The binder covered a patch of flavodoxin formed mostly by loops, where a methionine and several aromatic side chains lay among serines and acidic residues. None of the binders described here was made or tested, so all structures and binding effects are predictions.

Target sequence: MLEGDAKVAKILIAYASMSGNTESIADLIKVSLDAFDHEVVLQEMEGMDAEELLAYDGIILGSYTWGDGELPFEAEDFHDDLENIDLAGKKVAVFGSGDTAYELFCEAVTIFEERLVERGAELVQEGLKIELAPEDEEDVEKCSNFAIAFAEKF

Starting minibinder, 88 residues: MSRMERLLDRLERAIIFKARKLKRRGEDVDAYIEALLKAFEEGDAEELGEILKLVEMGKRQEEELYSEFFKQPERFRRIIRALREIAR

A model of the two together, with the target as the first chain:
């Protein structure tokens, strides 16, 4: 009975966005996570110190992809800096925005998932890939379900 | 301040960053510059999109951004100057 003290996870959502499409996904994820008792921080990747990840129990990364399948400038330094971080004990998930007109749709999701696992993190669910912004009811539901699934890992 | 002005600033940074990446890889920065010069001179948003391949945007958003970009020759000249320094 006394062991029932709330376990409040501290969750970071860190994203790279140019046009706002990836930011819109991040916003929906945050709104859905805010329905739980977790502490949720939303922040842009650009200029972020990768060591800040160590302060969180859960980490959700989001990025768009350039059409050549590479990370955008907002995400590149952050991804490189993860090479030096030990993420053992962290639960993680990744999301991204892209355009299906390009062959390497949402490749940034795979790039970040691989780096996070390489650094010892527990990838707890399938990456969320949205074409452009979440525009219809189906897209909004995908973002909400992704966030709920993540929140429930704690 | 405006959403479009922030997008144009990010576009400028993306163009310059791509050139630095090409340079680090030993790839042809001069060819990239020449392609950008041609696309800007022609005002060809589709050609610029093929050069840059920024996939976060749909084609409508991309065309709107590039249309505004083509109206800013002083920004473009600043970009080209930076790219030429990178190419050296």
């Amino acid at each position: 009975m006394l062991e029932g003290d709330a376990k409040v996870a501290k969750i970071l959502i860190a994203y790279a966005s140019m046009s706002g499409n990836t930011e819109s996904i991040a916003d929906l994820i945050k709104v859905s996570l805010d329905a739980f008792d977790h502490e949720v921080v939303l922040q842009e990747m650009e200029g972020m110190d990768a060591e800040e990840l160590l302060a969180y129990d859960g980490i959700i990364l989001g990025s768009y992809t350039w059409g050549d399948g590479e990370l955008p400038f907002e995400a590149e330094d952050f991804h490189d800096d993860l090479e030096n971080i030990d993420l053992a004990g962290k639960k993680v998930a990744v999301f991204g925005s892209g355009d299906t007109a390009y062959e390497l749709f949402c490749e940034a999701v795979t790039i970040f998932e691989e780096r996070l696992v390489e650094r010892g993190a527990e990838l707890v669910q399938e990456g969320l890939k949205i074409e452009l912004a979440p525009e219809d009811e189906e897209d909004v539901e995908k973002c909400s379900n992704f966030a709920i699934a993540f929140a429930e890992k704690f | 301040m405006s959403r479009m002005e922030r997008l144009l600033d990010r576009l400028e940074r993306a163009i310059i960053f791509k050139a630095r990446k090409l340079k680090r890889r030993g790839e042809d920065v001069d060819a990239y510059i020449e392609a950008l010069l041609k696309a800007f001179e022609e005002g060809d948003a589709e050609e610029l999109g093929e050069i840059l391949k920024l996939v976060e945007m749909g084609k409508r958003q991309e065309e709107e951004l590039y249309s505004e970009f083509f109206k800013q020759p002083e920004r473009f000249r600043r970009i080209i100057r930076a790219l030429r320094e990178i190419a050296r």

The binder's first helix ran across target M18, W66 and F73, pairing its basic side chains with nearby glutamates. A binder loop, residues 53 to 57, met target S17 to T22 and the region around W66. Each trial was compared with the reference, the best design up to that point.

## Trial 1: K21->R

K21, in the binder's first helix, formed salt bridges with target E70 and E76. Predicted affinity following K21->R turned out higher, and the variant became the reference. Arginine kept the E76 bridge, lay against target W66 and E70, and hydrogen-bonded to the backbone of L71. Its broad guanidinium group probably combined packing and polar bonding better than lysine could.

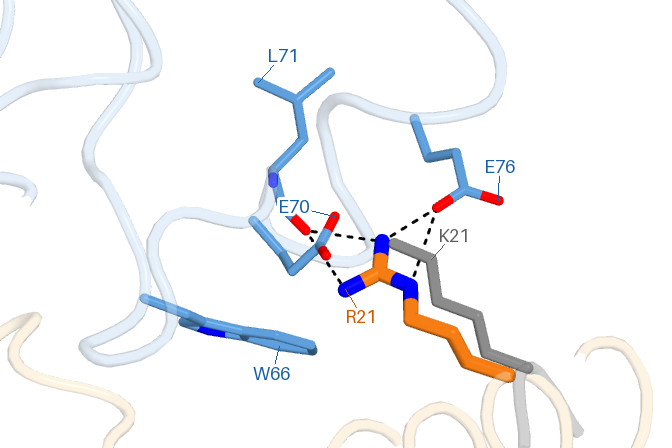
K21->R is shown with the old side chain in gray, the new one in orange, and target W66, E70, L71 and E76 in blue. The close-ups each come from a single predicted structure, whose polar contacts are dashed; a bond that most other predictions lack is treated as absent in the text.

## Trial 2: A14->E + K53->Q

Binder helix residue A14 rested on target W66 and F73, while loop residue K53 touched target Y102 and shared a backbone hydrogen bond with G67. The pair of replacements greatly weakened predicted affinity and was dropped. No reliable binding arrangement emerged. A charge forced against aromatic rings was a plausible cause, but neither replacement was tried alone.

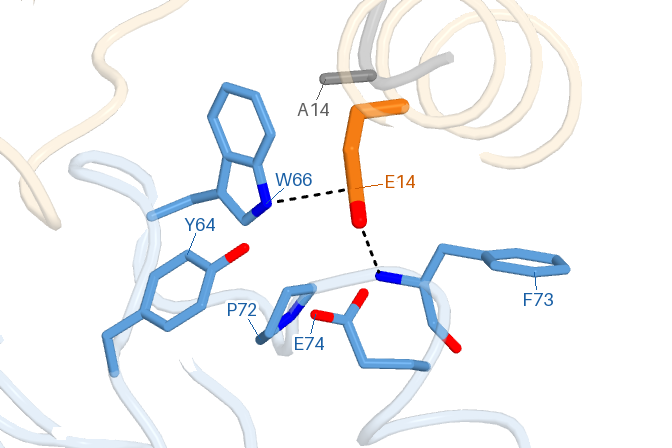
A14->E is shown with target Y64, W66, P72, F73 and E74.

## Trial 3: R10->S

From the first helix, R10 bridged to target E44, E46 and E74 and bonded to the backbone of S17 and M18. R10->S kept computed affinity about the same, and the reference stood. Serine touched only target M18, while binder R3 gained a hydrogen bond to the target backbone at S19. The lost bridges may have barely repaid the cost of taking charges out of water.

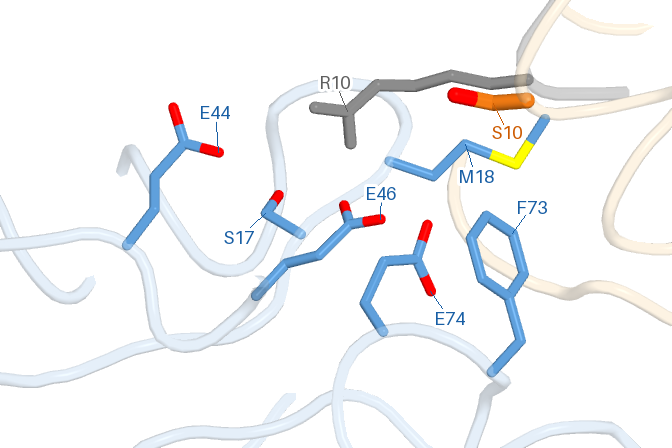
R10->S is shown with target S17, M18, E44, E46, F73 and E74.

## Trial 4: V55->G

V55, in the binder loop, pressed against target W66, D99 and Y102. The modelled interaction of the V55->G variant gained strength over the reference, and the replacement was carried forward. Glycine only grazed the target. Binder R3 gained a bond to the backbone of target S19, and binder K18 lost its bridge to target D68. These contacts did not explain the gain, though glycine may have relieved crowding or backbone strain.

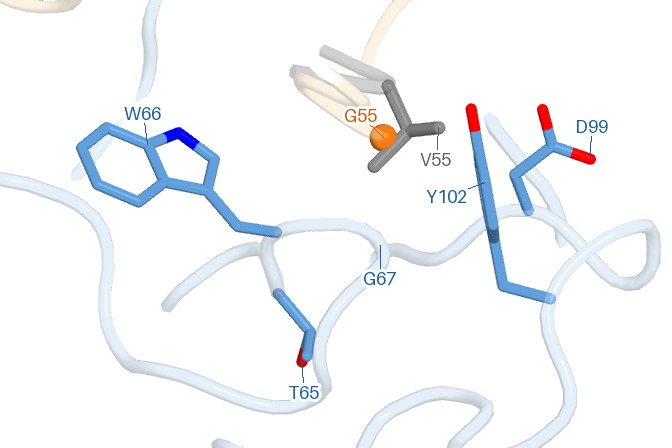
V55->G is shown with target T65, W66, G67, D99 and Y102.

## Trial 5: R3->F + R81->E

R3, early in the first helix, hydrogen-bonded to the backbone of target S19, whereas R81, in the fifth, had no lasting target contact. The model suggested that these replacements left affinity about where it was, and neither was kept. Phenylalanine leaned on S19, perhaps offsetting the lost bond, and binder E81 stayed unengaged.

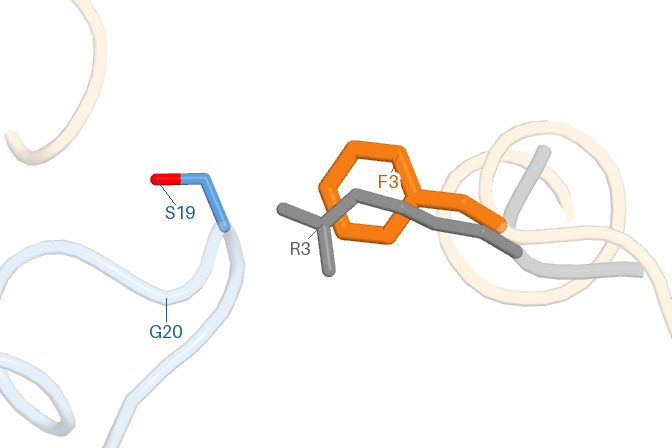
R3->F is shown with target S19 and G20.

## Trial 6: R3->Y + R10->S

Binder R3 still bonded to target S19, while R10 touched target S17, M18 and F73 and bridged to E44, E46 and E74. Predicted affinity following R3->Y + R10->S turned out higher, and both entered the reference. Tyrosine lay against S19 and bonded to its backbone, serine touched M18, and binder E56 lost some contact with target S17 and N21. Tyrosine's combination of ring and hydroxyl may have helped, but R10->S had been tried alone only in an earlier reference, so the gain belonged to the pair.

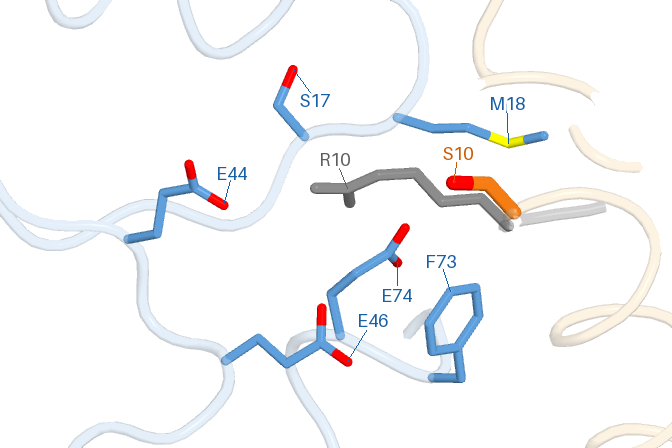
R10->S is shown among target S17, M18, E44, E46, F73 and E74.

## Trial 7: M57->D

Binder loop residue M57 lay over target M18 and S19. M57->D sharply weakened predicted affinity and was rejected. The variant could not be placed on the target with confidence. A short, charged side chain was probably a poor substitute for methionine's flexible, nonpolar surface.

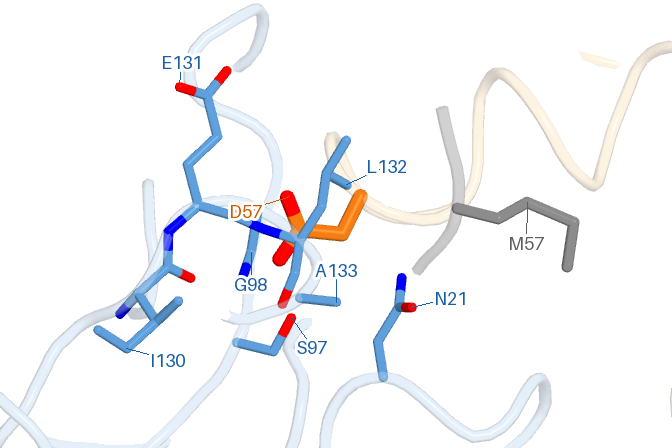
M57->D is shown with the variant laid onto the earlier design's pose, alongside target N21, S97, G98 and I130 to A133.

## Trial 8: E56->D

E56, in the binder loop, hydrogen-bonded to target M18, S19 and N21 and touched Y64. E56->D kept expected affinity roughly unchanged, so glutamate stayed. Aspartate lost M18 but held the other partners, suggesting that a shorter carboxylate could still accept the useful bonds from this target loop.

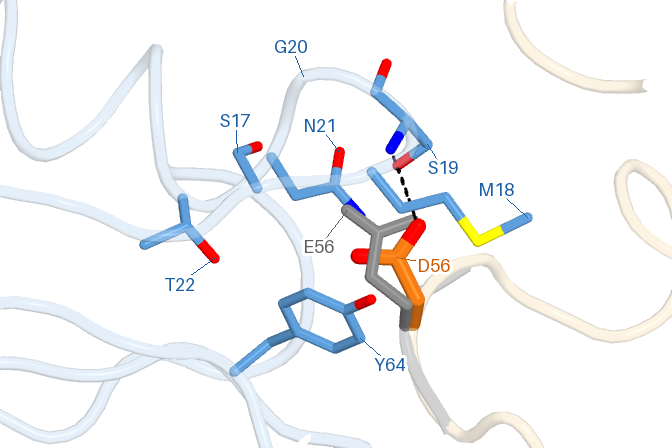
E56->D is shown with target S17 to T22 and Y64.

## Trial 9: K53->N + L54->M

In the binder loop, K53 contacted target G67 and Y102, and L54 sat against target M18 and W66. The modelled interaction of this variant lost much strength against the reference, and both replacements were discarded. The new residues kept the same partners, leaving the loss unexplained. A poorer fit at either position was possible.

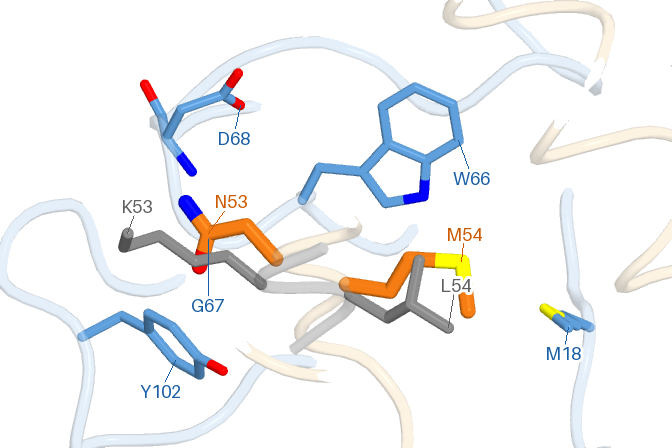
K53->N + L54->M is shown with target M18, W66, G67, D68 and Y102.

## Trial 10: R21->M

Binder R21 engaged target W66, E70, L71 and E76. The model suggested that R21->M left affinity far lower than before, so arginine remained. Methionine found no stable partner, and binder R24 also lost its bridge to E76, although binder K18 and E56 gained contacts. Length without charge or hydrogen-bond donors apparently did not suit this acidic patch.

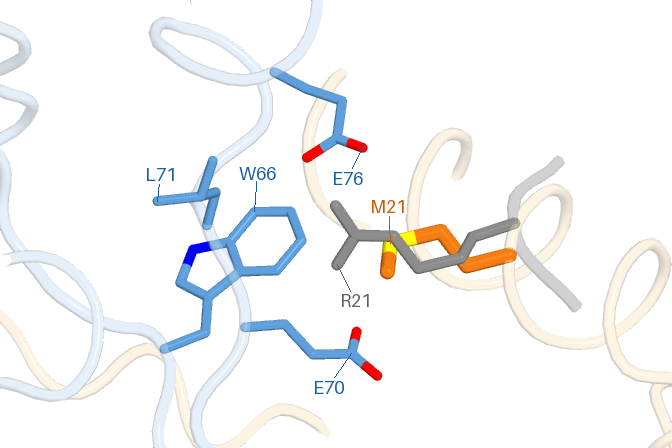
R21->M is shown with target W66, E70, L71 and E76.

## Trial 11: L7->M + M57->W

Binder L7, in the first helix, and M57, in the loop, both touched target M18 and S19. Predicted affinity following these replacements turned out much lower, and the reference stood. Both positions kept their partners, but binder Y3 no longer rested on S19. The bulky tryptophan may have disturbed the fit, though L7->M could equally have contributed.

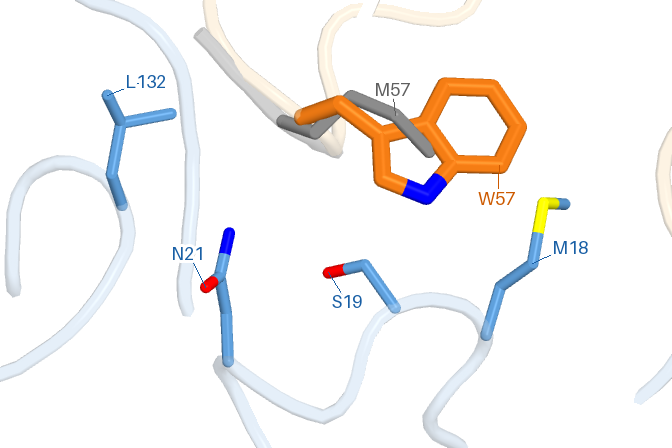
M57->W is shown with target M18, S19, N21 and L132.

## Trial 12: F17->A

F17, in the first helix, covered target W66, F73 and E76. F17->A left computed affinity essentially as it was and was not adopted. Alanine reached only F73, while binder R21 and L54 lost packing against target E70 and W66, respectively. The ring seemed to contribute less than its contacts implied.

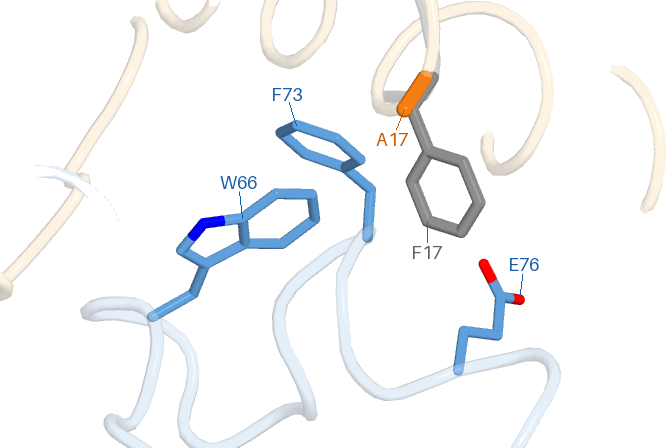
F17->A is shown with target W66, F73 and E76.

## Trial 13: L7->I + R21->I

Along the first helix, L7 touched target M18 and S19, and R21 reached target W66, E70, L71 and E76. Together the replacements lowered predicted affinity severely, and neither was kept. I7 retained only S19, I21 merely brushed W66 and E70, and binder Y3, R24 and M57 also lost contacts. Losing arginine's polar bonds was a likely cause, given trial 10, but the share due to L7->I was unknown.

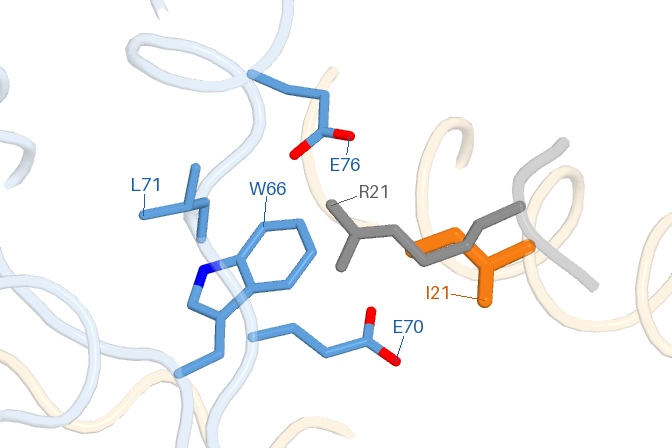
R21->I is shown with target W66, E70, L71 and E76.

## Trial 14: L54->F

Binder loop residue L54 nestled against target M18 and W66. The modelled interaction of the L54->F variant was far weaker than that of the reference, so leucine stayed. Phenylalanine kept both partners, and binder G55 and E56 even gained hydrogen bonds to target D99 and S17, respectively. The contacts did not account for the loss, but the larger, rigid ring may have fitted poorly.

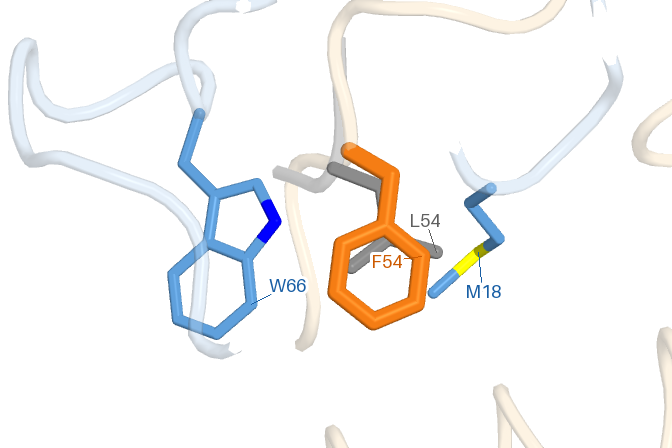
L54->F is shown with target M18 and W66.

## Trial 15: R24->H

R24, in the first helix, formed a salt bridge with target E76. The model suggested that R24->H left affinity about where it was, and the reference was retained. Histidine made no persistent contact. The bridge was probably dispensable because binder R21 already paired with E76.

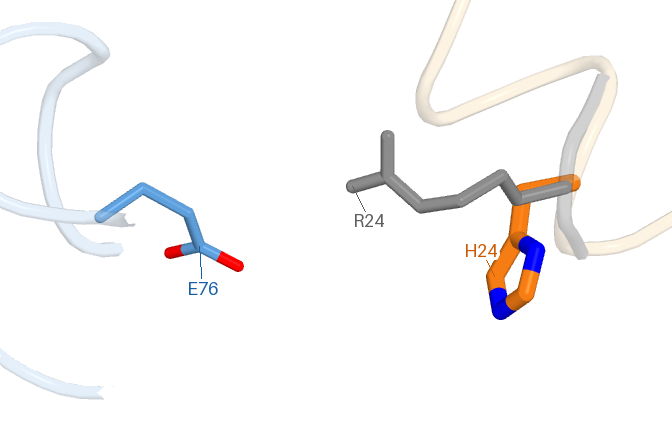
R24->H is shown with target E76.

## What the predictions favored

The best design came from trial 6 and carried R3->Y + R10->S + K21->R + V55->G. Its predicted binding was far better than that of the starting design, and its interface was modelled with confidence.

Final sequence: MSYMERLLDSLERAIIFKARRLKRRGEDVDAYIEALLKAFEEGDAEELGEILKLGEMGKRQEEELYSEFFKQPERFRRIIRALREIAR

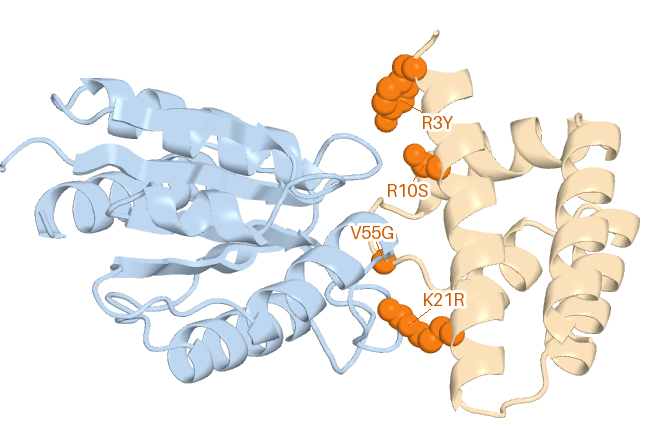
The final complex is shown with the target in pale blue, the binder in pale orange, and side chains that differ from the start as orange spheres.

On the binder's helix, the predictions favored arginine at 21, where one side chain could meet target W66, the L71 backbone and E76. Tyrosine at 3 was favored together with serine at 10. Positions 17 and 24 tolerated lost contacts.

In the binder's loop, they favored leucine at 54 and methionine at 57, medium-sized nonpolar residues around target M18, along with glycine at 55. Either acidic residue served at 56, facing target S19.

The changes to avoid, by these predictions, were a nonpolar residue at 21, an aromatic ring at 54 and an acid at 57. Glutamate at 14, methionine at 54, tryptophan at 57 and the replacements at 7 and 53 were suspect too, but were tried only in pairs.